# Mutating an antibody Fv against a helix-turn-helix regulator

The target was a helix-turn-helix transcriptional regulator from Hyphomicrobiales.

Target sequence: MPANDNRARLMSVNDVVREIGLSRAELFKRRAAGTFPAAVPLGDRRIAFIRTEVDAWIDARIAARDLRSAA

Starting heavy chain (HC) and light chain (LC), each numbered sequentially: VH: EVQLVQSGAEVKKPGSSVKVSCKASGGTSSSLDVSWVRQAPGQGLEWMGVISTSKDYINYAQKFQGRVTITADESTSTAYMELSSLRSEDTAVYYCARLYSSITLIVYWGQGTLVTVSS VL: NFMLTQPHSVSESPGKTVTISCTRSSGSIGYLGVQWYQQRPGSAPTTVIYENDERFSGVPDRFSGSIDSSSNSASLTISGLKTEDEADYYCQSLDLSTYYAVFGGGTKLTVL

Predicted structure:
């Protein structure tokens, strides 16, 4: 388990925009392309994202950038 | 350039153990992040487990839990995989594969180590 | 806890184009990146594509990767096929819940 992590397990669309800096438009573009974590439906057309999946997505972006730079 | 060099082929009896080494050279990181993958004759790739020294993390595929031990020695840049209680179906080529970062990206492969288990 | 499904074999003539599919059973196909490996007979796997569509260093540009979210699949496309492309090809993605590297079953490419 992550040590000392008090953040909510789920992220709203607004949480993603605020915390990771994607615009809403970019978020939905990536969802349509299958290159962002799958949404968790919350009912009434509301969705969320699992924080650990979003964190892993960020790490994957960093790894790919670093590999491109090493080449 | 990252290179992974594995120990040589081994012939083992059922019930014994084998320990395969994987020495990494090149690259810029002091951490050692390695997955182990095996391939039985004529079969596909089967993931066995991972070690990350930077995250102090080890995990094993459930199939090998209790029989596999993966270790690393950062001072020699060498990872090890030990498989115990060998059976004939453990005959395979064993690969180490280095992760490019601490989480996901398998990009560098060792040359493979053939382990033959025969009575 | 997902599977990656590939066709067992594909074949095509030199100079033509082939596409190898890789379908993920659950969760999004491309968000942690799909890798493609080439394995020639008797050799270790080598990386061809990483992160869905990035070519690894030294890989010819006739190799390309793509994602189709509607079918939840990845594809490796090889144009201008050469006899040297005859190999087994594996897709791979990470299972975040276990950190397992999940491999597809492999596809044998025959160049006729």
């Amino acid at each position: 388990m992550p040590a000392n992590d008090n953040r909510a397990r789920l992220m709203s669309v607004n949480d993603v925009v605020r915390e990771i800096g994607l615009s809403r438009a970019e978020l939905f573009k990536r969802r349509a392309a299958g290159t962002f974590p799958a949404a968790v439906p919350l009912g009434d057309r509301r969705i969320a994202f699992i924080r650990t999946e979003v964190d892993a997505w960020i790490d994957a972006r960093i790894a790919a950038r670093d590999l491109r730079s090493a080449a | 350039e990252v290179q992974l060099v594995q120990s040589g082929a081994e012939v083992k009896k059922p019930g014994s153990s084998v320990k395969v080494s994987c020495k990494a050279s090149g690259g810029t990181s002091s951490s050692l992040d390695v997955s182990w993958v095996r391939q039985a004759p004529g079969q596909g790739l089967e993931w066995m487990g991972v070690i990350s020294t930077s995250k102090d993390y080890i995990n094993y595929a459930q199939k090998f839990q209790g029989r596999v031990t993966i270790t690393a020695d950062e001072s020699t840049s060498t990872a090890y995989m030990e498989l115990s209680s060998l059976r004939s179906e453990d005959t395979a080529v064993y690969y180490c594969a280095r992760l490019y970062s601490s989480i996901t990206l398998i990009v560098y492969w060792g040359q493979g180590t053939l382990v033959t288990v025969s009575s | 806890n997902f599977m990656l499904t590939q066709p067992h074999s594909v074949s095509e003539s030199p100079g033509k184009t082939v596409t190898i599919s890789c379908t993920r059973s659950s969760g999004s196909i491309g968000y942690l990146g799909v890798q493609w490996y080439q394995q020639r007979p008797g050799s270790a796997p080598t990386t061809v594509i990483y992160e869905n569509d990035e070519r690894f260093s030294g890989v010819p540009d006739r190799f390309s990767g793509s994602i189709d979210s509607s079918s939840n699949s990845a594809s490796l496309t090889i144009s201008g096929l050469k006899t040297e492309d005859e190999a087994d090809y594996y897709c791979q993605s990470l299972d975040l819940s276990t950190y397992y590297a999940v491999f597809g079953g492999g596809t044998k490419l025959t160049v006729l």

All structures and mutation effects were inferred from computational predictions, not measured.

## Variant 1: methionine, proline, serine and arginine in place of LC Leu32, Gly33, Asn52 and Tyr99

Carrying these mutations, the binder was predicted to bind better than the starting design. LC Met32 kept leucine's contact with target Ala56 and added Trp57 and Ala60. LC Pro33 also reached target Ala60, while LC Arg99 met target Ala56 and hydrogen-bonded to the Thr52 backbone. LC Ser52 had no lasting contact.

Nearby, LC Ser28 gained a hydrogen bond to target Gly34, and LC Tyr31 lost several contacts. Broader nonpolar packing may have helped, but no single mutation could be credited. This variant became the template, the base for further mutation.

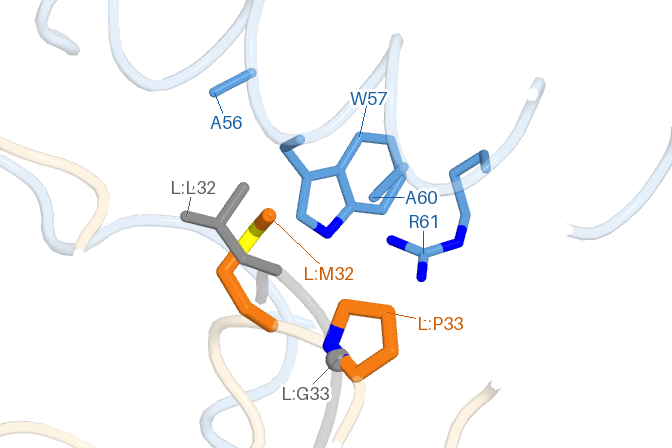
Methionine and proline in place of LC Leu32 and Gly33 (old side chains gray, new orange), near target Ala56, Trp57, Ala60 and Arg61 (blue). In every panel, a dashed line is a polar contact in that particular model; the description keeps to bonds found in a majority of the models.

## Variant 2: tyrosine in place of LC Leu96

As a result of this mutation, predicted affinity fell sharply. Leucine had rested against target Pro37, Glu53 and Ala56; with tyrosine, the complex could not be modelled reliably. The ring may have been too bulky for that site. The template was kept.

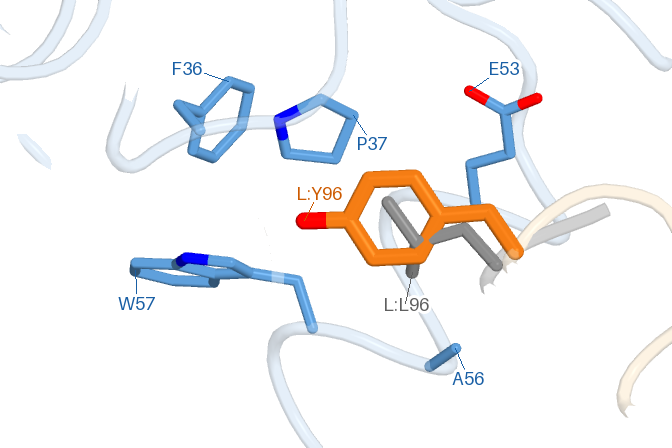
Tyrosine in place of LC Leu96, near target Pro37, Glu53 and Ala56.

## Variant 3: phenylalanine in place of LC Tyr31

Removing this hydroxyl was a predicted setback, and the template stood. Phenylalanine retained the backbone hydrogen bond to target Gly34 and the packing against Gly34, Phe36, Pro37 and Ala38. Elsewhere, LC Met32 lost target Ala56 and HC Tyr100 gained a hydrogen bond to the target Asp66 backbone. These shifts did not clearly explain the decline.

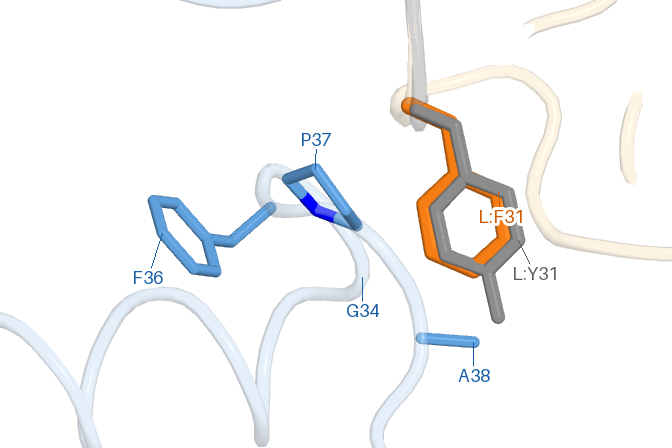
Phenylalanine in place of LC Tyr31, beside target Gly34, Phe36, Pro37 and Ala38.

## Variant 4: tryptophan in place of HC Val107

The predicted outcome was a large loss of affinity. Valine had touched target Leu67, whereas tryptophan gave no dependable binding arrangement, suggesting too little room for an indole ring. Valine stayed.

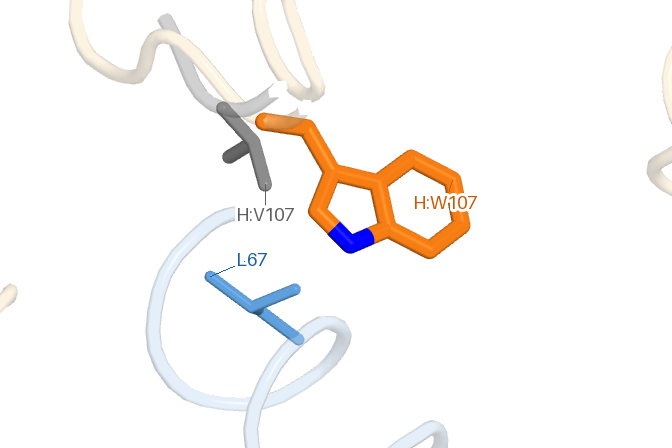
Tryptophan in place of HC Val107, with target Leu67.

## Variant 5: glutamine in place of HC Leu99, glycine in place of LC Pro33

Once the binder took on this pair, its modelled engagement was enhanced. Neither residue at HC 99 made sustained target contact. Restoring LC Gly33 traded proline's packing on target Ala60 for a glancing contact with Arg61, and LC Tyr50 gained target Arg68. The loops may have settled more favorably, although the contacts left the cause unclear. Both mutations entered the template.

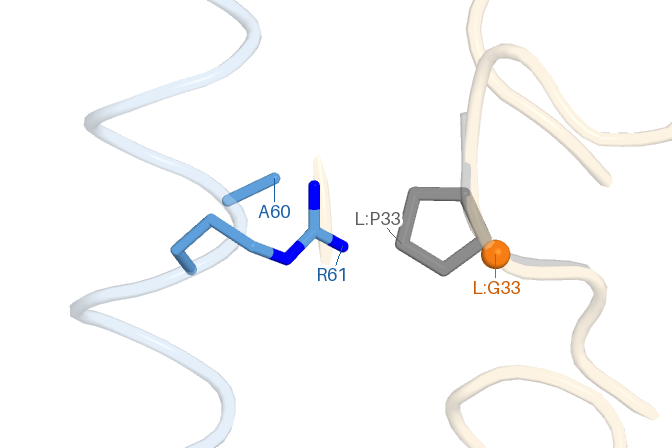
Glycine in place of LC Pro33, near target Ala60 and Arg61.

## Variant 6: phenylalanine in place of HC Tyr100

Carrying HC Phe100, the binder was essentially unchanged in predicted binding. The ring still lay against target Asp66, Leu67 and Ala70, though no longer Ala63, so the hydroxyl appeared dispensable. The template retained tyrosine.

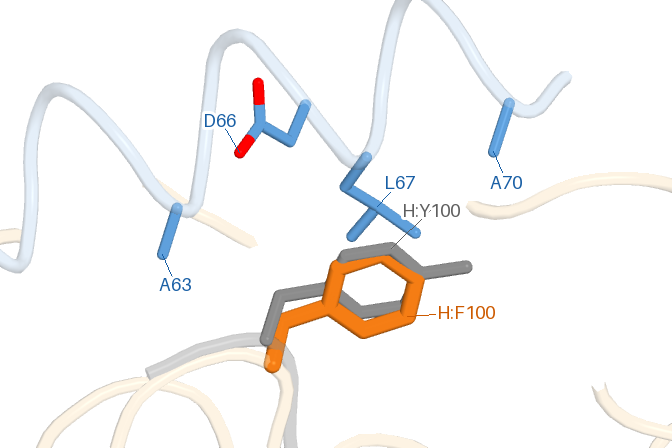
Phenylalanine in place of HC Tyr100, beside target Ala63, Asp66, Leu67 and Ala70.

## Variant 7: phenylalanine in place of LC Leu96

With this mutation, computed affinity decreased steeply. Phenylalanine held target Pro37 and Glu53 but lost Ala56. Since tyrosine had also fared badly, the likely problem was the large, flat ring rather than the hydroxyl. Leucine was kept.

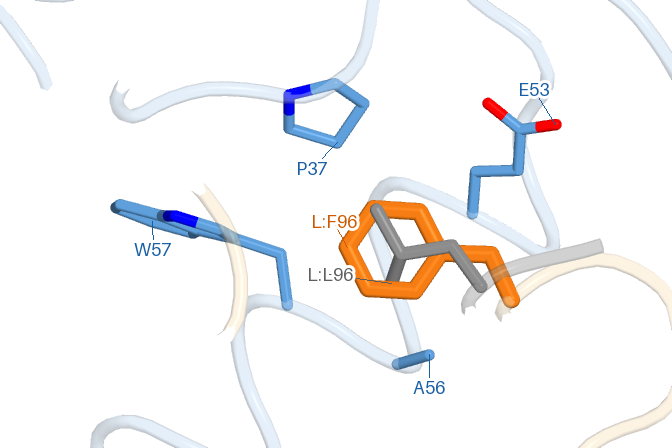
Phenylalanine in place of LC Leu96, near target Pro37, Glu53, Ala56 and Trp57.

## Variant 8: serine and isoleucine in place of HC Lys55 and Tyr100, tyrosine and arginine in place of LC Leu96 and Ser97

Together these amounted to a major predicted setback. HC Ser55 lost lysine's salt bridge to target Asp59, and HC Ile100 kept target Ala63 and Leu67 but not Asp66 or Ala70. LC Tyr96 hydrogen-bonded to target Glu53 while giving up Pro37 and Ala56, and LC Arg97 found no stable partner. Tyrosine at LC 96 had been harmful alone, but the other mutations may have contributed. None was adopted.

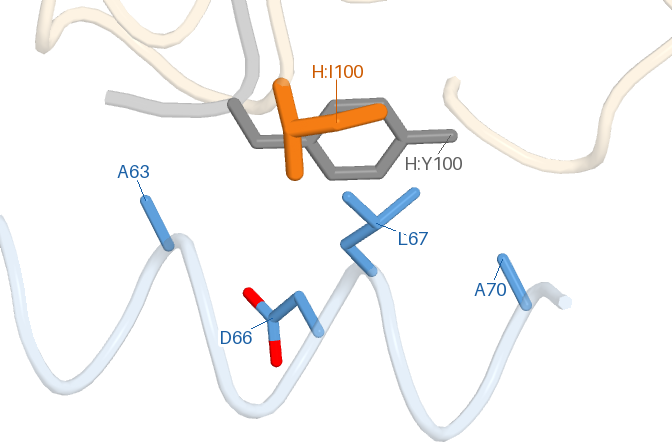
Isoleucine in place of HC Tyr100, with target Ala63, Asp66, Leu67 and Ala70.

## Variant 9: tryptophan and leucine in place of HC Tyr100 and Thr104

The prediction for this pair was a loss of affinity. Tryptophan covered the same target residues as tyrosine, while HC Leu104 lost threonine's contact with target Ala60 and only grazed Ala56. The added bulk apparently bought no useful packing, though the two effects could not be separated. The template stood.

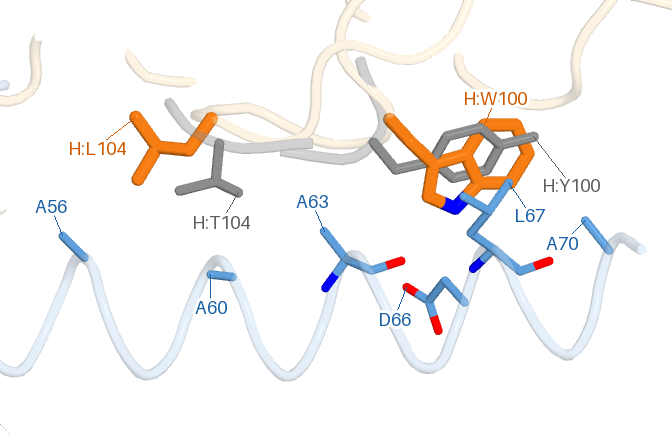
Tryptophan and leucine in place of HC Tyr100 and Thr104, near target Ala56, Ala60, Asp66 and Leu67.

## Variant 10: phenylalanine in place of LC Glu51

When the binder took on LC Phe51, its expected engagement was severely impaired. The ring lay against target Ala60 and Ala64 but could not reproduce glutamate's salt bridge to Arg61. Neighboring contacts also shifted, with LC Tyr50 moving from target Arg68 to Ala64. Nonpolar contact seemed a poor substitute for the charge pair, and glutamate stayed.

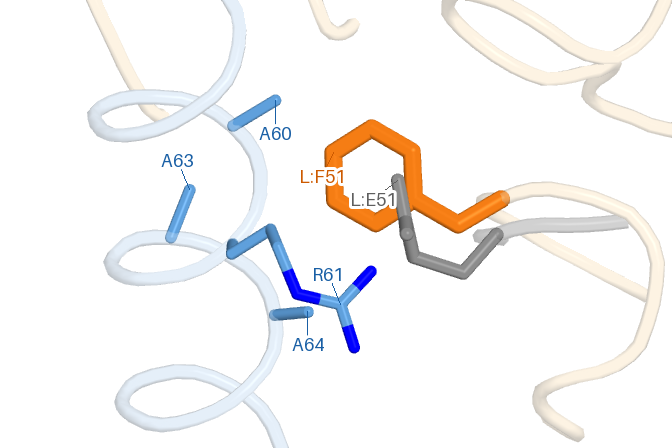
Phenylalanine in place of LC Glu51, beside target Ala60, Arg61 and Ala64.

## Variant 11: asparagine, valine, serine and arginine in place of LC Ser28, Met32, Leu94 and Leu96

Carrying this set, the binder was predicted to bind far worse than the template. The original residues had contacted target Gly34, Pro37 and the helix from Glu53 to Ala60. No trustworthy complex emerged, so the new contacts were unknown. A long, charged side chain at LC 96 was one plausible cause among several. The set was dropped.

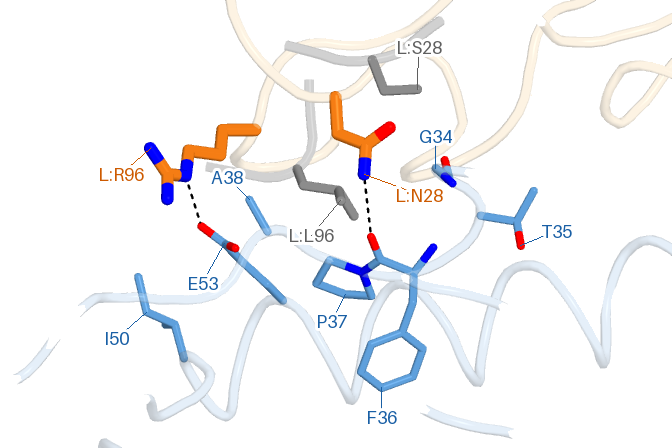
Arginine and asparagine in place of LC Leu96 and Ser28, near target Gly34, Pro37 and Glu53.

## Variant 12: asparagine in place of HC Ser101, tyrosine in place of LC Ser28

As a result of these mutations, modelled affinity dropped greatly. HC Ser101 had only brushed target Asp59 and Ala63, whereas asparagine hydrogen-bonded to Asp66. LC Tyr28 still touched target Gly34 but lost serine's hydrogen bond to its backbone. That loss may have outweighed the new bond, but neither mutation was tested alone. Both serines were retained.

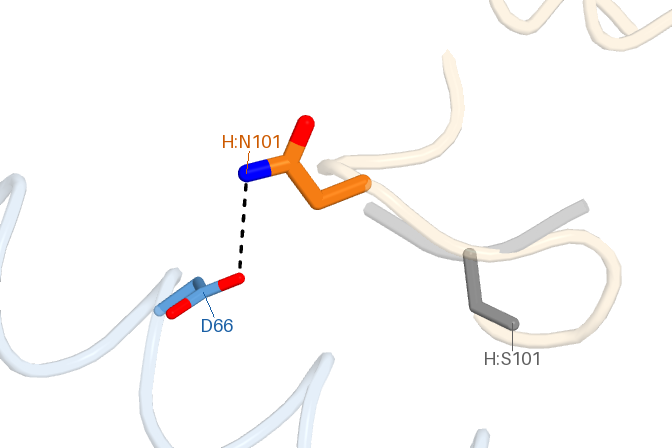
Asparagine in place of HC Ser101, near target Asp66, with the old binder overlaid on the new pose.

## Variant 13: tyrosine in place of LC Arg99

This reversion was a predicted improvement. Tyrosine preserved the hydrogen bond to the target Thr52 backbone and the Ala56 contact, and added packing against Thr52. The ring probably fitted this helix surface better, even though LC Met32 lost target Ala60 and LC Leu96 lost target Ala56. Arginine had thus arrived in a favorable group without proving the better residue here. Tyrosine rejoined the template.

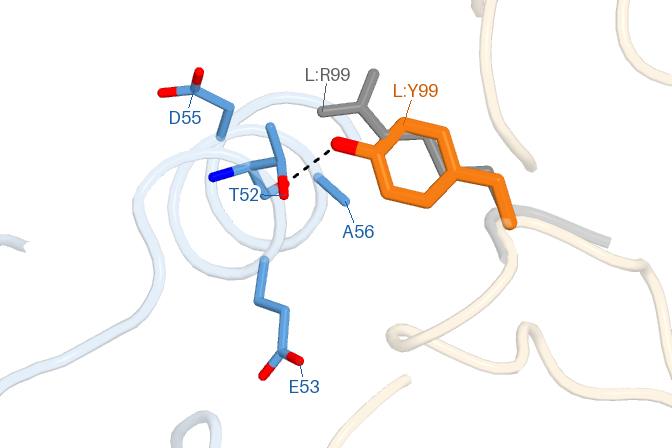
Tyrosine in place of LC Arg99, with target Thr52, Glu53, Asp55 and Ala56.

## Variant 14: valine in place of LC Tyr31

The computed outcome was a gain of affinity. Valine kept the backbone hydrogen bond to target Gly34 and the contacts with Phe36 and Pro37, while exchanging packing on Gly34 and Ala38 for Thr35. With phenylalanine worse than tyrosine and valine better, compact shape seemed a likelier explanation than hydrophobicity alone. Valine was carried forward.

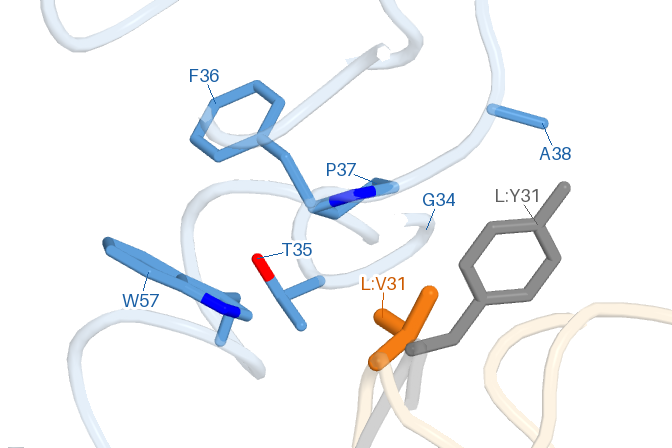
Valine in place of LC Tyr31, beside target Gly34, Thr35, Phe36 and Pro37.

## Variant 15: valine in place of LC Met32

With LC Val32, predicted engagement was impaired. Methionine had leaned on target Trp57, which the shorter valine scarcely reached. LC Val31 and Leu96 gained contacts, but HC Ser101 lost its hydrogen bond to target Asp59 and LC Glu51 its salt bridge to target Arg61. Methionine's reach may have helped seat the wider interface, and it was kept.

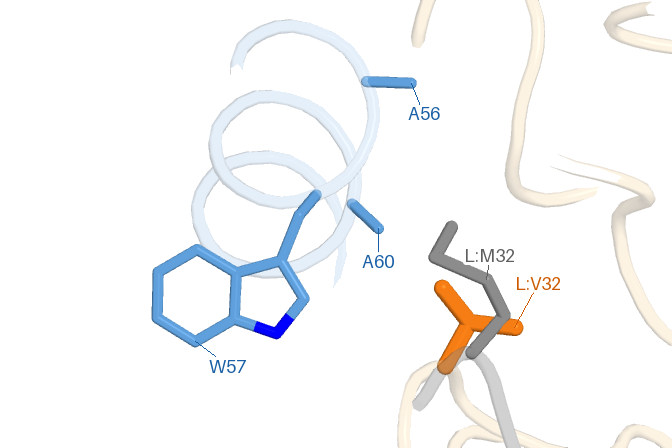
Valine in place of LC Met32, near target Ala56, Trp57 and Ala60.

## The final design

Variant 14 was the best overall, with a confidently modelled interface and far better predicted binding than the start. It carried glutamine in place of HC Leu99, and valine, methionine and serine in place of LC Tyr31, Leu32 and Asn52.

Final sequence: VH: EVQLVQSGAEVKKPGSSVKVSCKASGGTSSSLDVSWVRQAPGQGLEWMGVISTSKDYINYAQKFQGRVTITADESTSTAYMELSSLRSEDTAVYYCARQYSSITLIVYWGQGTLVTVSS VL: NFMLTQPHSVSESPGKTVTISCTRSSGSIGVMGVQWYQQRPGSAPTTVIYESDERFSGVPDRFSGSIDSSSNSASLTISGLKTEDEADYYCQSLDLSTYYAVFGGGTKLTVL

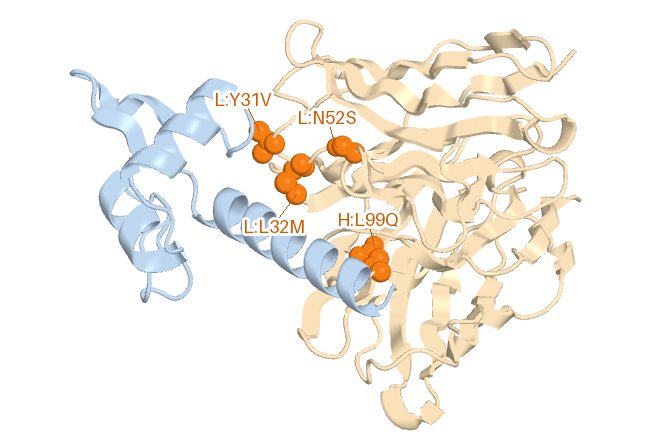
The final complex, with the target pale blue, the binder pale orange and side chains that differ from the start as orange spheres.

## What the predictions favored

At the target's Gly34 to Pro37 loop, the predictions favored compact valine at LC 31, with its backbone and LC Ser28 hydrogen-bonding to target Gly34. Along the target helix, they favored leucine at LC 96 between target Pro37 and Glu53, tyrosine at LC 99 against target Thr52, a long nonpolar side chain at LC 32 reaching target Trp57, and glutamate at LC 51 paired with target Arg61.

Target Leu67 was surrounded by HC Tyr100, Leu105 and Val107 and LC Tyr50 and Phe56, with phenylalanine serving about equally at HC 100. The salt bridge from LC Glu54 to target Arg68 and the hydrogen bond from HC Ser101 to target Asp59 were present but never probed in isolation.

The changes to avoid were aromatic rings at LC 96, tryptophan at HC 107, phenylalanine at LC 31 or 51, and valine at LC 32. Overall, the predictions favored close fit and preserved polar pairings over added bulk.